# Tracing mutations in an antibody Fv against a DUF448 protein

The starting design is an antibody Fv directed at a DUF448 domain-containing protein from Cellulomonadaceae. Every structure and binding outcome here comes from computational predictions of the complex, and none is measured.

Target sequence: MSTHVPIRSCVGCRTKDRRSALVRLVIDHRSDDHPVVTVDRSACAPGRGVWVHEHPRCLDRALTTRAFPRGLRTTRAVDLSQVTEWLHTIRR

Starting design: VH: EVQLVESGGGLMRPGGSLKLSCAASGFTFSSYGMSWVRQTPEKRLEWVAYINLDGDDKYYADTEKGRFTISRDNAKNTLYLQLSSLKIEDTAMYYCVRHVGSFAGLAYWGQGTSVTVSS VL: DIKMTQSPSSMYASLGERVTFTCKASQDINSWLSWFQQRPGKSPKTLIYRASTLMDGVPSRFSGSGSGQDYSLTISSLEYEDMGVYFCLQSWSEVGTFGGGTKLELK

Computed backbone of the complex, before any changes:
Amino acid sequence: MSTHVPIRSCVGCRTKDRRSALVRLVIDHRSDDHPVVTVDRSACAPGRGVWVHEHPRCLDRALTTRAFPRGLRTTRAVDLSQVTEWLHTIRR
Amino acid sequence: EVQLVESGGGLMRPGGSLKLSCAASGFTFSSYGMSWVRQTPEKRLEWVAYINLDGDDKYYADTEKGRFTISRDNAKNTLYLQLSSLKIEDTAMYYCVRHVGSFAGLAYWGQGTSVTVSS
Amino acid sequence: DIKMTQSPSSMYASLGERVTFTCKASQDINSWLSWFQQRPGKSPKTLIYRASTLMDGVPSRFSGSGSGQDYSLTISSLEYEDMGVYFCLQSWSEVGTFGGGTKLELK
Repeated sequence: MSTHVPIRSCVGCRTKDRRSALVRLVIDHRSDDHPVVTVDRSACAPGRGVWVHEHPRCLDRALTTRAFPRGLRTTRAVDLSQVTEWLHTIRR
Repeated sequence: EVQLVESGGGLMRPGGSLKLSCAASGFTFSSYGMSWVRQTPEKRLEWVAYINLDGDDKYYADTEKGRFTISRDNAKNTLYLQLSSLKIEDTAMYYCVRHVGSFAGLAYWGQGTSVTVSS
Repeated sequence: DIKMTQSPSSMYASLGERVTFTCKASQDINSWLSWFQQRPGKSPKTLIYRASTLMDGVPSRFSGSGSGQDYSLTISSLEYEDMGVYFCLQSWSEVGTFGGGTKLELK
């Protein structure tokens, strides 16, 4: 039995919420030259993750402020195309 | 204990200006998004404006865009709403609201400050 | 604009009854919905956010459910202090919009 309610910050709006209300993103270690930021809905992928609300405002803000590379602690260019496709999907 | 105390309301003529304040205590003010919500004499609730935790992201209801300015001073733990070009339909009780953590959860409400606009 | 419709505008119920409020959005709001209670002469009080998450200190007799465009707030067993007006709010748009409210009165 767990009474713990884990809390994380959204990198878009930069405020806290229950972990269950957020979606985790991680870097897919597919290629050193083209690391890809991927959505980790199970929150089980290894490595450093960041959290964001599944909301158009939070995704758009995180993209425009470059919050994903910063929160994932990477200086390398990252492929954000999965995130931009995600934003387009929820805006429909 | 979270406390939000609004002030600065009053009786105004159409076209006037007014600045509302909200003093916050009992929590780390700079960690939360804040909003102004108003309640009309007909008891309808209207979300007026939102400002994020450090003030670099602001959103307004379409009908108030351009007339109202939300701002915050995190050093003074104070939220502001500048009302300009007031209209009779701006008559309402104005509430200061702290968010849950995201902009979506209006968690704690102040007591309100009354604004009346009449000719 | 996303329109929020609450019906009925008022209802009567007896102590101990199960009471259900409904709120309908004009489009899918992906569970970005909150519920508020307002007693006469008081500020609104947040009960639920994100459709089903109770605020701290809200009695467990309150619950929220729904998805898409259709949402409900339920009081499992009505108590005297539950009288007041109940509002819903969508926060899917940049600033959200409230429903018109449902007044709950004791039979």

Binder residues are labelled HC (heavy chain) or LC (light chain), with numbering sequential along each chain.

In CDR-H2, HC Asp54, Asp56 and Asp57 form salt bridges with a patch made of target Arg14 and Arg61, while HC Tyr59 rests against target Arg57. In CDR-H3, the backbones of HC Gly101 and Ser102 hydrogen-bond to target Thr15, and HC Phe103 nestles among target Cys13, His55, Arg57 and Cys58. LC Trp32 and Trp92 both lie against His55, in a target loop.

## HC p.Asp56Thr + LC p.Arg50Val

What this pair produces is much weaker predicted binding than the starting design, which is the current lead. Threonine lacks the charge that pairs HC Asp56 with target Arg14 and Arg61, and valine cannot replace the hydrogen bond from LC Arg50 to the backbone of target Ala21. No reliable placement emerges, and either loss could be responsible.

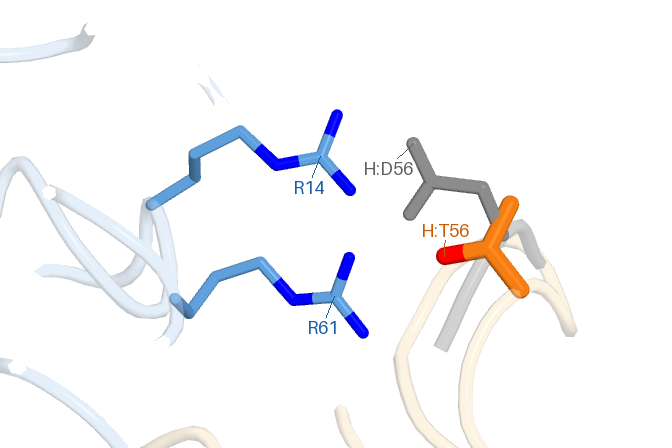
HC p.Asp56Thr near target Arg14 and Arg61, with the old side chain gray, the new one orange and target residues blue. Each close-up shows one of several predicted models, with close polar atoms joined by dashes; the discussion ignores those that don't recur across predictions.

## HC p.Tyr50Lys

As far as predicted binding goes, HC p.Tyr50Lys is strongly detrimental. The tyrosine only grazes target Arg57, yet with lysine the complex cannot be modelled confidently. A positive charge beside that arginine may be repelled, or the ring may support neighboring loops.

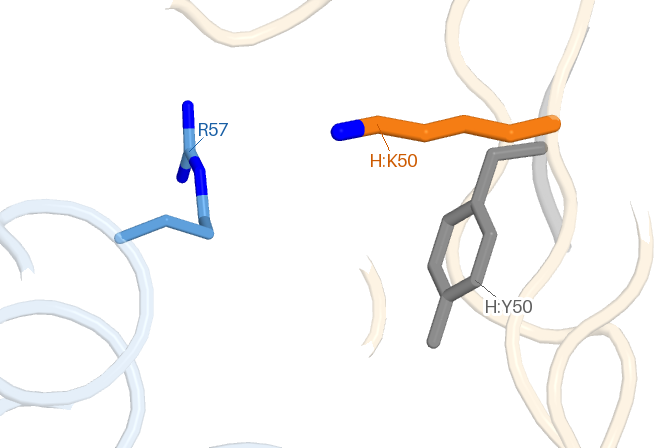
HC p.Tyr50Lys beside target Arg57.

## HC p.Leu53Val + HC p.Phe103Pro + LC p.Trp92Phe

This design roughly retains the predicted affinity of the current lead and is not carried forward. HC Val53 keeps leucine's contact with target Arg14 and adds Thr15. HC Pro103 and LC Phe92 both stop packing against target His55 but keep their other contacts, while LC Trp32 gains target Glu54. Gains and losses may cancel.

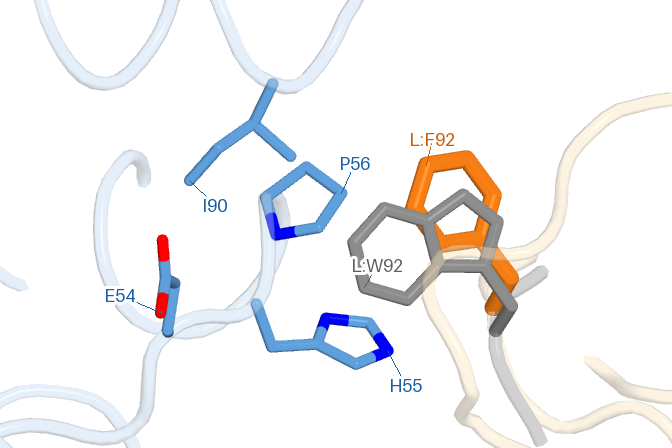
LC p.Trp92Phe with target Glu54, His55, Pro56 and Ile90.

## HC p.Gly101Arg + HC p.Ser102Arg

Against the target, the double-arginine form is predicted to perform far worse than the current lead. The small original residues bring their backbones up to target Thr15, with the serine also touching target His53. The mutant has no dependable binding geometry, perhaps because long, charged side chains cannot fit so close.

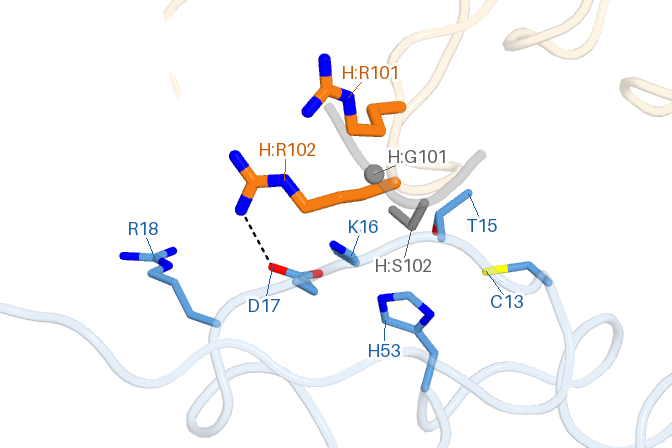
HC p.Gly101Arg + HC p.Ser102Arg with target Cys13, Thr15, Lys16, Asp17, Arg18 and His53.

## HC p.Asp56Arg + LC p.Tyr49Trp

This variant loses predicted affinity. HC Arg56 gives up the salt bridges to target Arg14 and Arg61 and finds no lasting contact. In the framework, LC Tyr49 skims target Asp17 and Arg18, and tryptophan skims only Asp17. Charge reversal seems the likelier cause, though it is not tested alone.

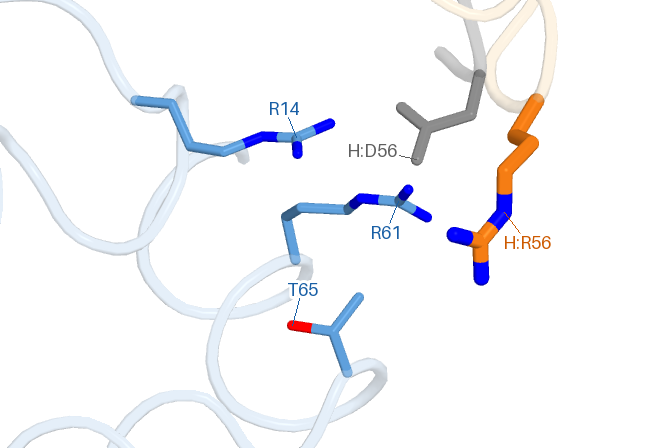
HC p.Asp56Arg near target Arg14, Arg61 and Thr65.

## HC p.Tyr59Trp

In simulations of the complex, the HC p.Tyr59Trp variant is predicted to bind more favorably than the current lead, and it takes over that role. Both rings lie against target Arg57, but the larger indole may cover it better. The computed gain comes despite HC Phe103 losing contact with target Cys58 and LC Glu94 losing its backbone hydrogen bond to target Arg57.

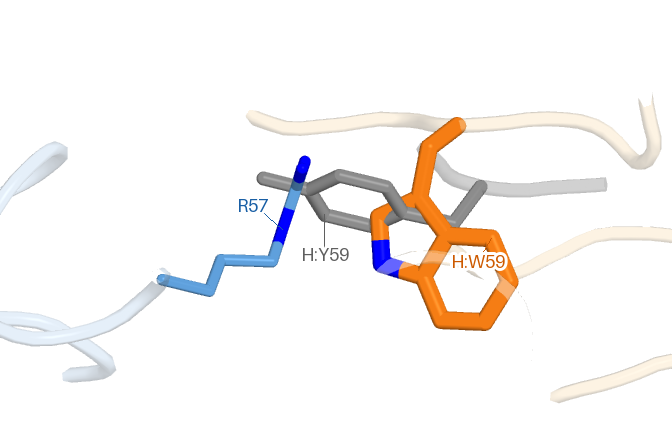
HC p.Tyr59Trp beside target Arg57.

## LC p.Trp32Thr + LC p.Thr53Arg

These mutations produce much weaker predicted binding. LC Trp32 covers target His53 and His55, a surface threonine is probably too small to span. LC Thr53 lightly brushes target Arg18, where arginine would bring like charges together. Without a trustworthy model of the complex, both explanations remain tentative.

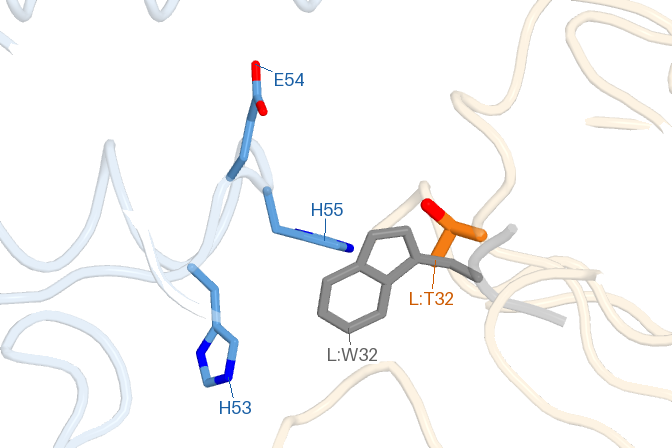
LC p.Trp32Thr with target His53, Glu54 and His55.

## HC p.Trp59Glu + LC p.Glu94Asp

For predicted binding, this pair is beneficial, and it becomes the current lead. HC Glu59 preserves the packing against target Arg57 and adds a salt bridge. LC Glu94 only grazes target Arg57 and Arg91, whereas the shorter aspartate also forms a salt bridge with Arg57. Charge pairing plausibly helps, though neither mutation can be credited alone.

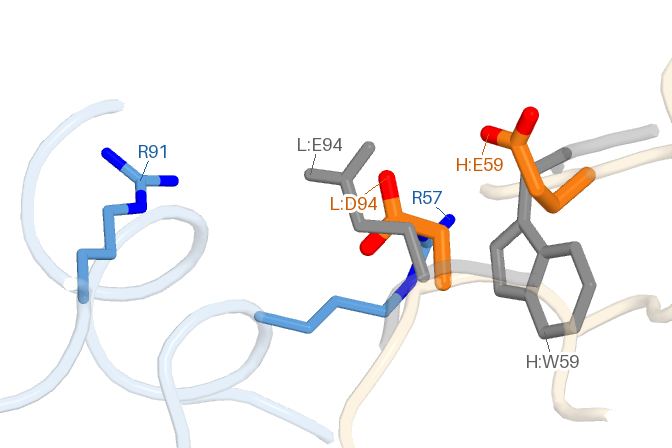
HC p.Trp59Glu + LC p.Glu94Asp with target Arg57 and Arg91.

## HC p.Asp57Gln + HC p.Glu59Asn + LC p.Trp32Val

Here predicted affinity is sharply diminished versus the current lead. Neutral amides cannot reproduce the salt bridges from HC Asp57 to target Arg57 and Arg61, or from HC Glu59 to target Arg57. Valine removes the LC Trp32 ring, which touches target His53 and His55 and hydrogen-bonds to the Glu54 backbone. No convincing arrangement results, and the losses cannot be separated.

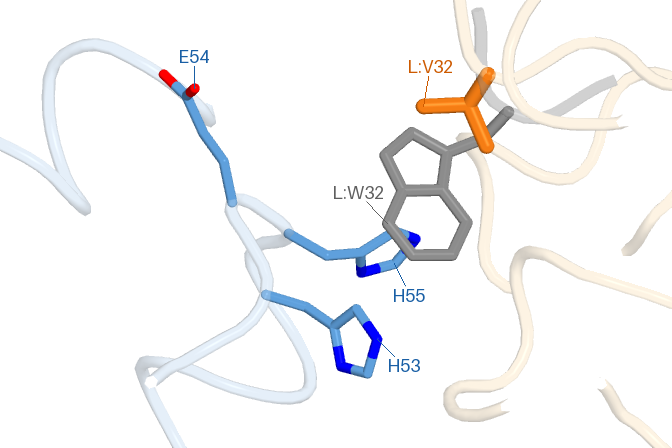
LC p.Trp32Val with target His53, Glu54 and His55.

## HC p.Glu59Ile + LC p.Trp32Tyr + LC p.Asp94Thr

Against the target, this form is predicted to perform better than the current lead, and all three mutations are kept. HC Ile59 and LC Thr94 give up their salt bridges, and both pack against target Arg57, suggesting that a close fit can serve in place of charge here. LC Tyr32 loses target His53 but keeps the His55 contact and the hydrogen bond to the Glu54 backbone. Like tryptophan, it combines a ring with a hydrogen-bond donor.

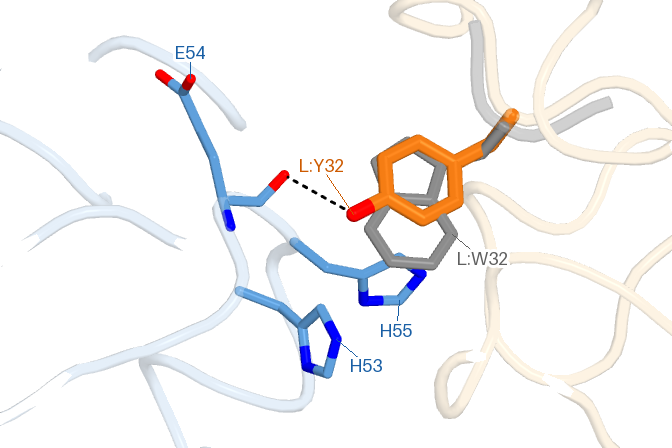
LC p.Trp32Tyr with target His53, Glu54 and His55.

## HC p.Phe103Gln + LC p.Tyr32Leu

This variant loses a great deal of predicted affinity. It removes the HC Phe103 ring from target His55, Arg57 and Cys58, and the LC Tyr32 ring from target His55. Leucine's side chain also cannot hydrogen-bond to target Glu54. The binder's placement becomes uncertain, possibly because too little holds this loop.

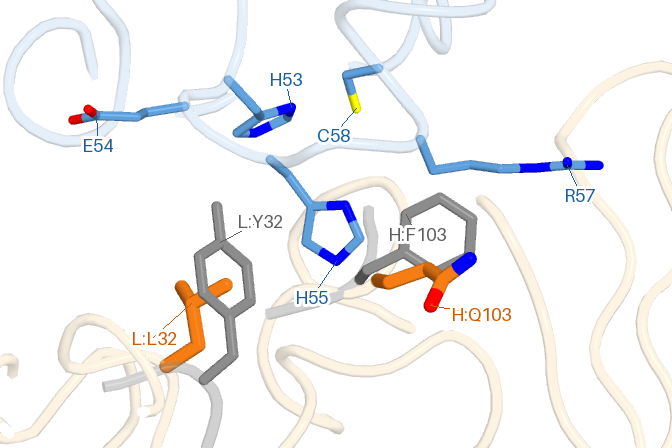
HC p.Phe103Gln + LC p.Tyr32Leu with target His53, Glu54, His55, Arg57 and Cys58.

## HC p.Ser102Pro + LC p.Asn30Ser

In simulations, this design is predicted to bind far less favorably than the current lead. HC Pro102 keeps serine's contact with target Cys13 and adds His53. However, LC Ser30 loses asparagine's faint touch on target Glu54, and LC Thr94 comes away from target Arg57. These modest changes hardly explain so large a drop, though proline may strain the loop.

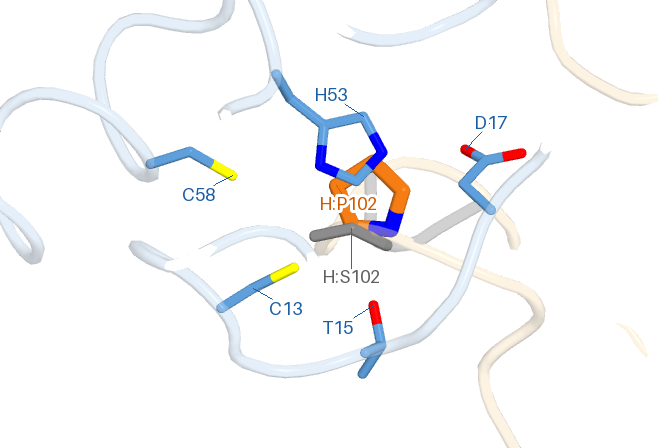
HC p.Ser102Pro with target Cys13, Thr15, Asp17, His53 and Cys58.

## HC p.Asp57Glu + HC p.Ser102Tyr + HC p.Phe103Thr

What this combination produces is far weaker predicted binding. HC Glu57 preserves aspartate's salt bridges, and HC Tyr102 reaches target Arg57 as well as Cys13. But HC Thr103 keeps only target His55, losing Arg57 and Cys58, and HC Ile59 also loses target Arg57. Shifting bulk along CDR-H3 may disrupt the packing around that arginine.

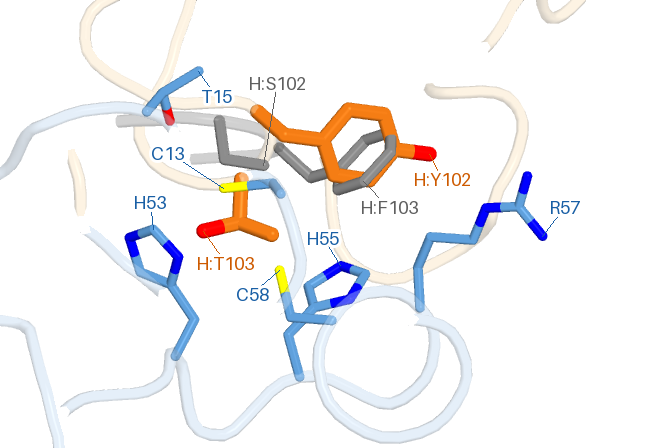
HC p.Ser102Tyr + HC p.Phe103Thr with target Cys13, Thr15, His53, His55, Arg57 and Cys58.

## HC p.Asp54Tyr

As far as computed binding goes, HC p.Asp54Tyr is highly detrimental. Tyrosine still lies against target Arg14, but the salt bridge is gone, and a new backbone hydrogen bond from HC Asp56 to target Arg61 does not compensate. Because this mutation stands alone, it offers good evidence that the site favors an acid.

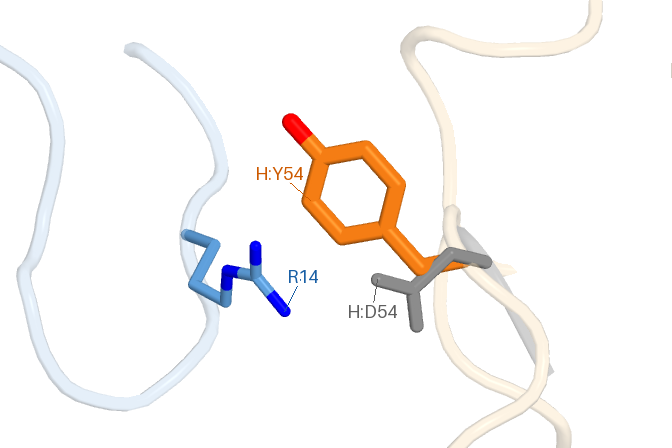
HC p.Asp54Tyr beside target Arg14.

## HC p.Gly33Ala + HC p.Ser102Gly

With this pair, predicted affinity improves over the current lead, and both mutations are carried forward. HC Ala33, like glycine, only brushes target Thr15. HC Gly102 trades contact with target Cys13 for a backbone hydrogen bond to Thr15.

Further backbone-mediated hydrogen bonds link HC Asp56 to target Arg61, HC Gly101 to target His53, and LC Asn30 to target Glu54. Glycine's flexibility may let the interface settle, although the alanine could also contribute.

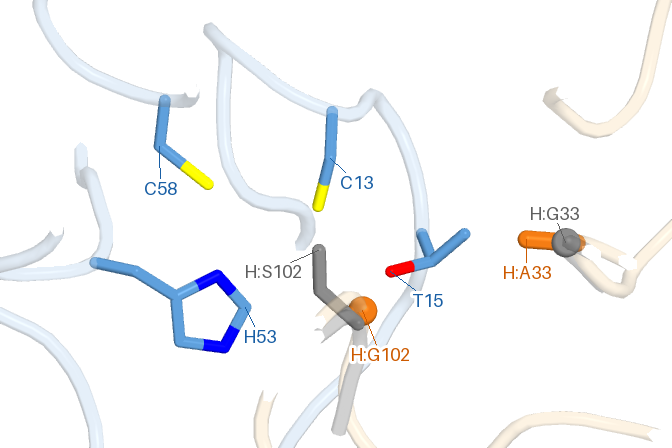
HC p.Gly33Ala + HC p.Ser102Gly with target Cys13, Thr15, His53 and Cys58.

## HC p.Asp56Thr

The HC p.Asp56Thr variant roughly keeps its predicted affinity, and the current lead stays. Threonine loses the salt bridges to target Arg14 and Arg61 but hydrogen-bonds to Arg61, so the neighboring acids may suffice. This casts suspicion on LC p.Arg50Val in the first mutant design, although the backgrounds differ.

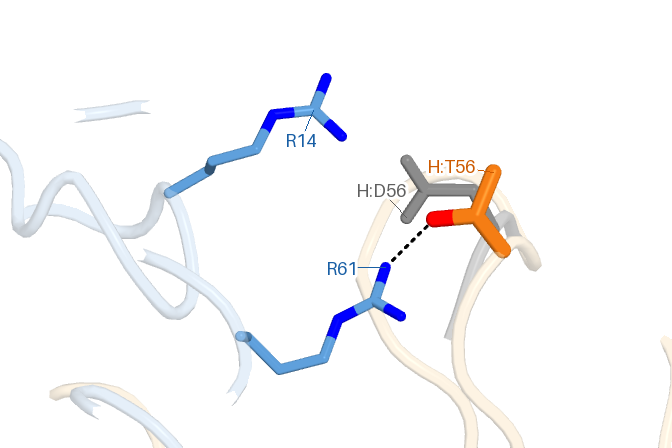
HC p.Asp56Thr near target Arg14 and Arg61.

## HC p.Asp57Tyr + HC p.Ile59Asp

Against the target, this form is expected to perform far worse than the current lead. HC Tyr57 touches target Arg57 and Arg61 without aspartate's salt bridges, and HC Asp59 scarcely reaches target Arg57, against which isoleucine packs. Hydrogen bonds from HC Asp56, HC Gly101 and LC Tyr32 also disappear. An acid apparently cannot simply be moved along this loop.

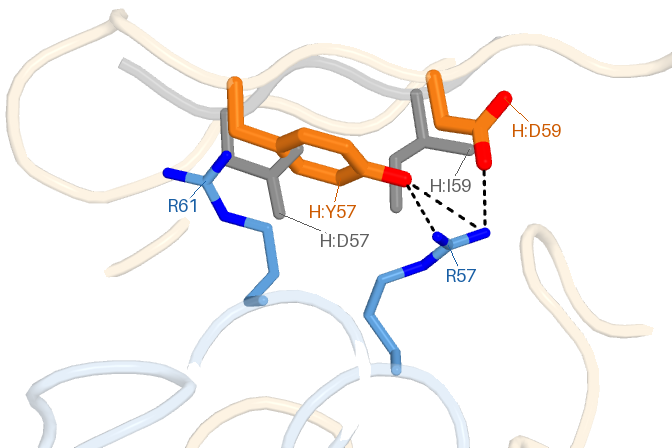
HC p.Asp57Tyr + HC p.Ile59Asp with target Arg57 and Arg61.

## The final design

The best design carries HC p.Gly33Ala + HC p.Tyr59Ile + HC p.Ser102Gly + LC p.Trp32Tyr + LC p.Glu94Thr. Its interface is modelled confidently, and its predicted binding is far better than that of the starting design.

Final sequence: VH: EVQLVESGGGLMRPGGSLKLSCAASGFTFSSYAMSWVRQTPEKRLEWVAYINLDGDDKIYADTEKGRFTISRDNAKNTLYLQLSSLKIEDTAMYYCVRHVGGFAGLAYWGQGTSVTVSS VL: DIKMTQSPSSMYASLGERVTFTCKASQDINSYLSWFQQRPGKSPKTLIYRASTLMDGVPSRFSGSGSGQDYSLTISSLEYEDMGVYFCLQSWSTVGTFGGGTKLELK

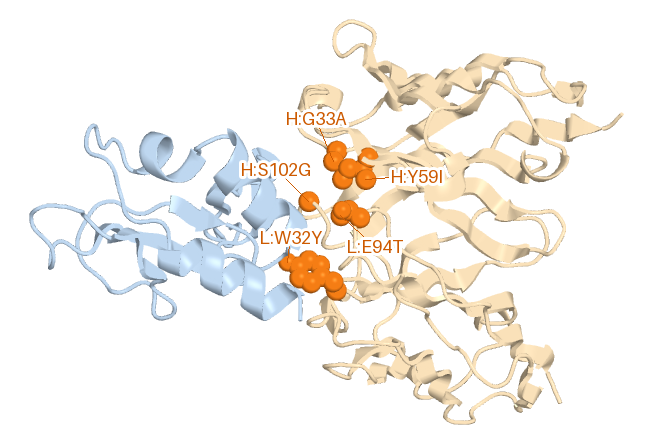
The final complex, with the target pale blue, the binder pale orange and side chains that differ from the start as orange spheres.

## What this target wants from a binder

The predictions favor acids at HC 54 and 57, facing target Arg14, Arg57 and Arg61, while HC 56 accepts aspartate or threonine. Around target Arg57, the preferred combination supplies uncharged packing from HC Ile59 and LC Thr94.

They also favor glycines at HC 101 and 102, whose backbones bond to target His53 and Thr15. Rings at LC 32, LC 92 and HC 103 surround target His55, with LC 32 also donating a hydrogen bond to the target Glu54 backbone. HC Pro103 and LC Phe92 are tolerated in one combination.

The models disfavor added positive charge near the target's arginines, loss of the acids at HC 54 or 57, bulky or rigid residues at HC 102, polar residues at HC 103, and nonaromatic residues at LC 32. Most of these warnings come from combined mutations, so the firmest are those tested alone: avoid lysine at HC 50 and tyrosine at HC 54.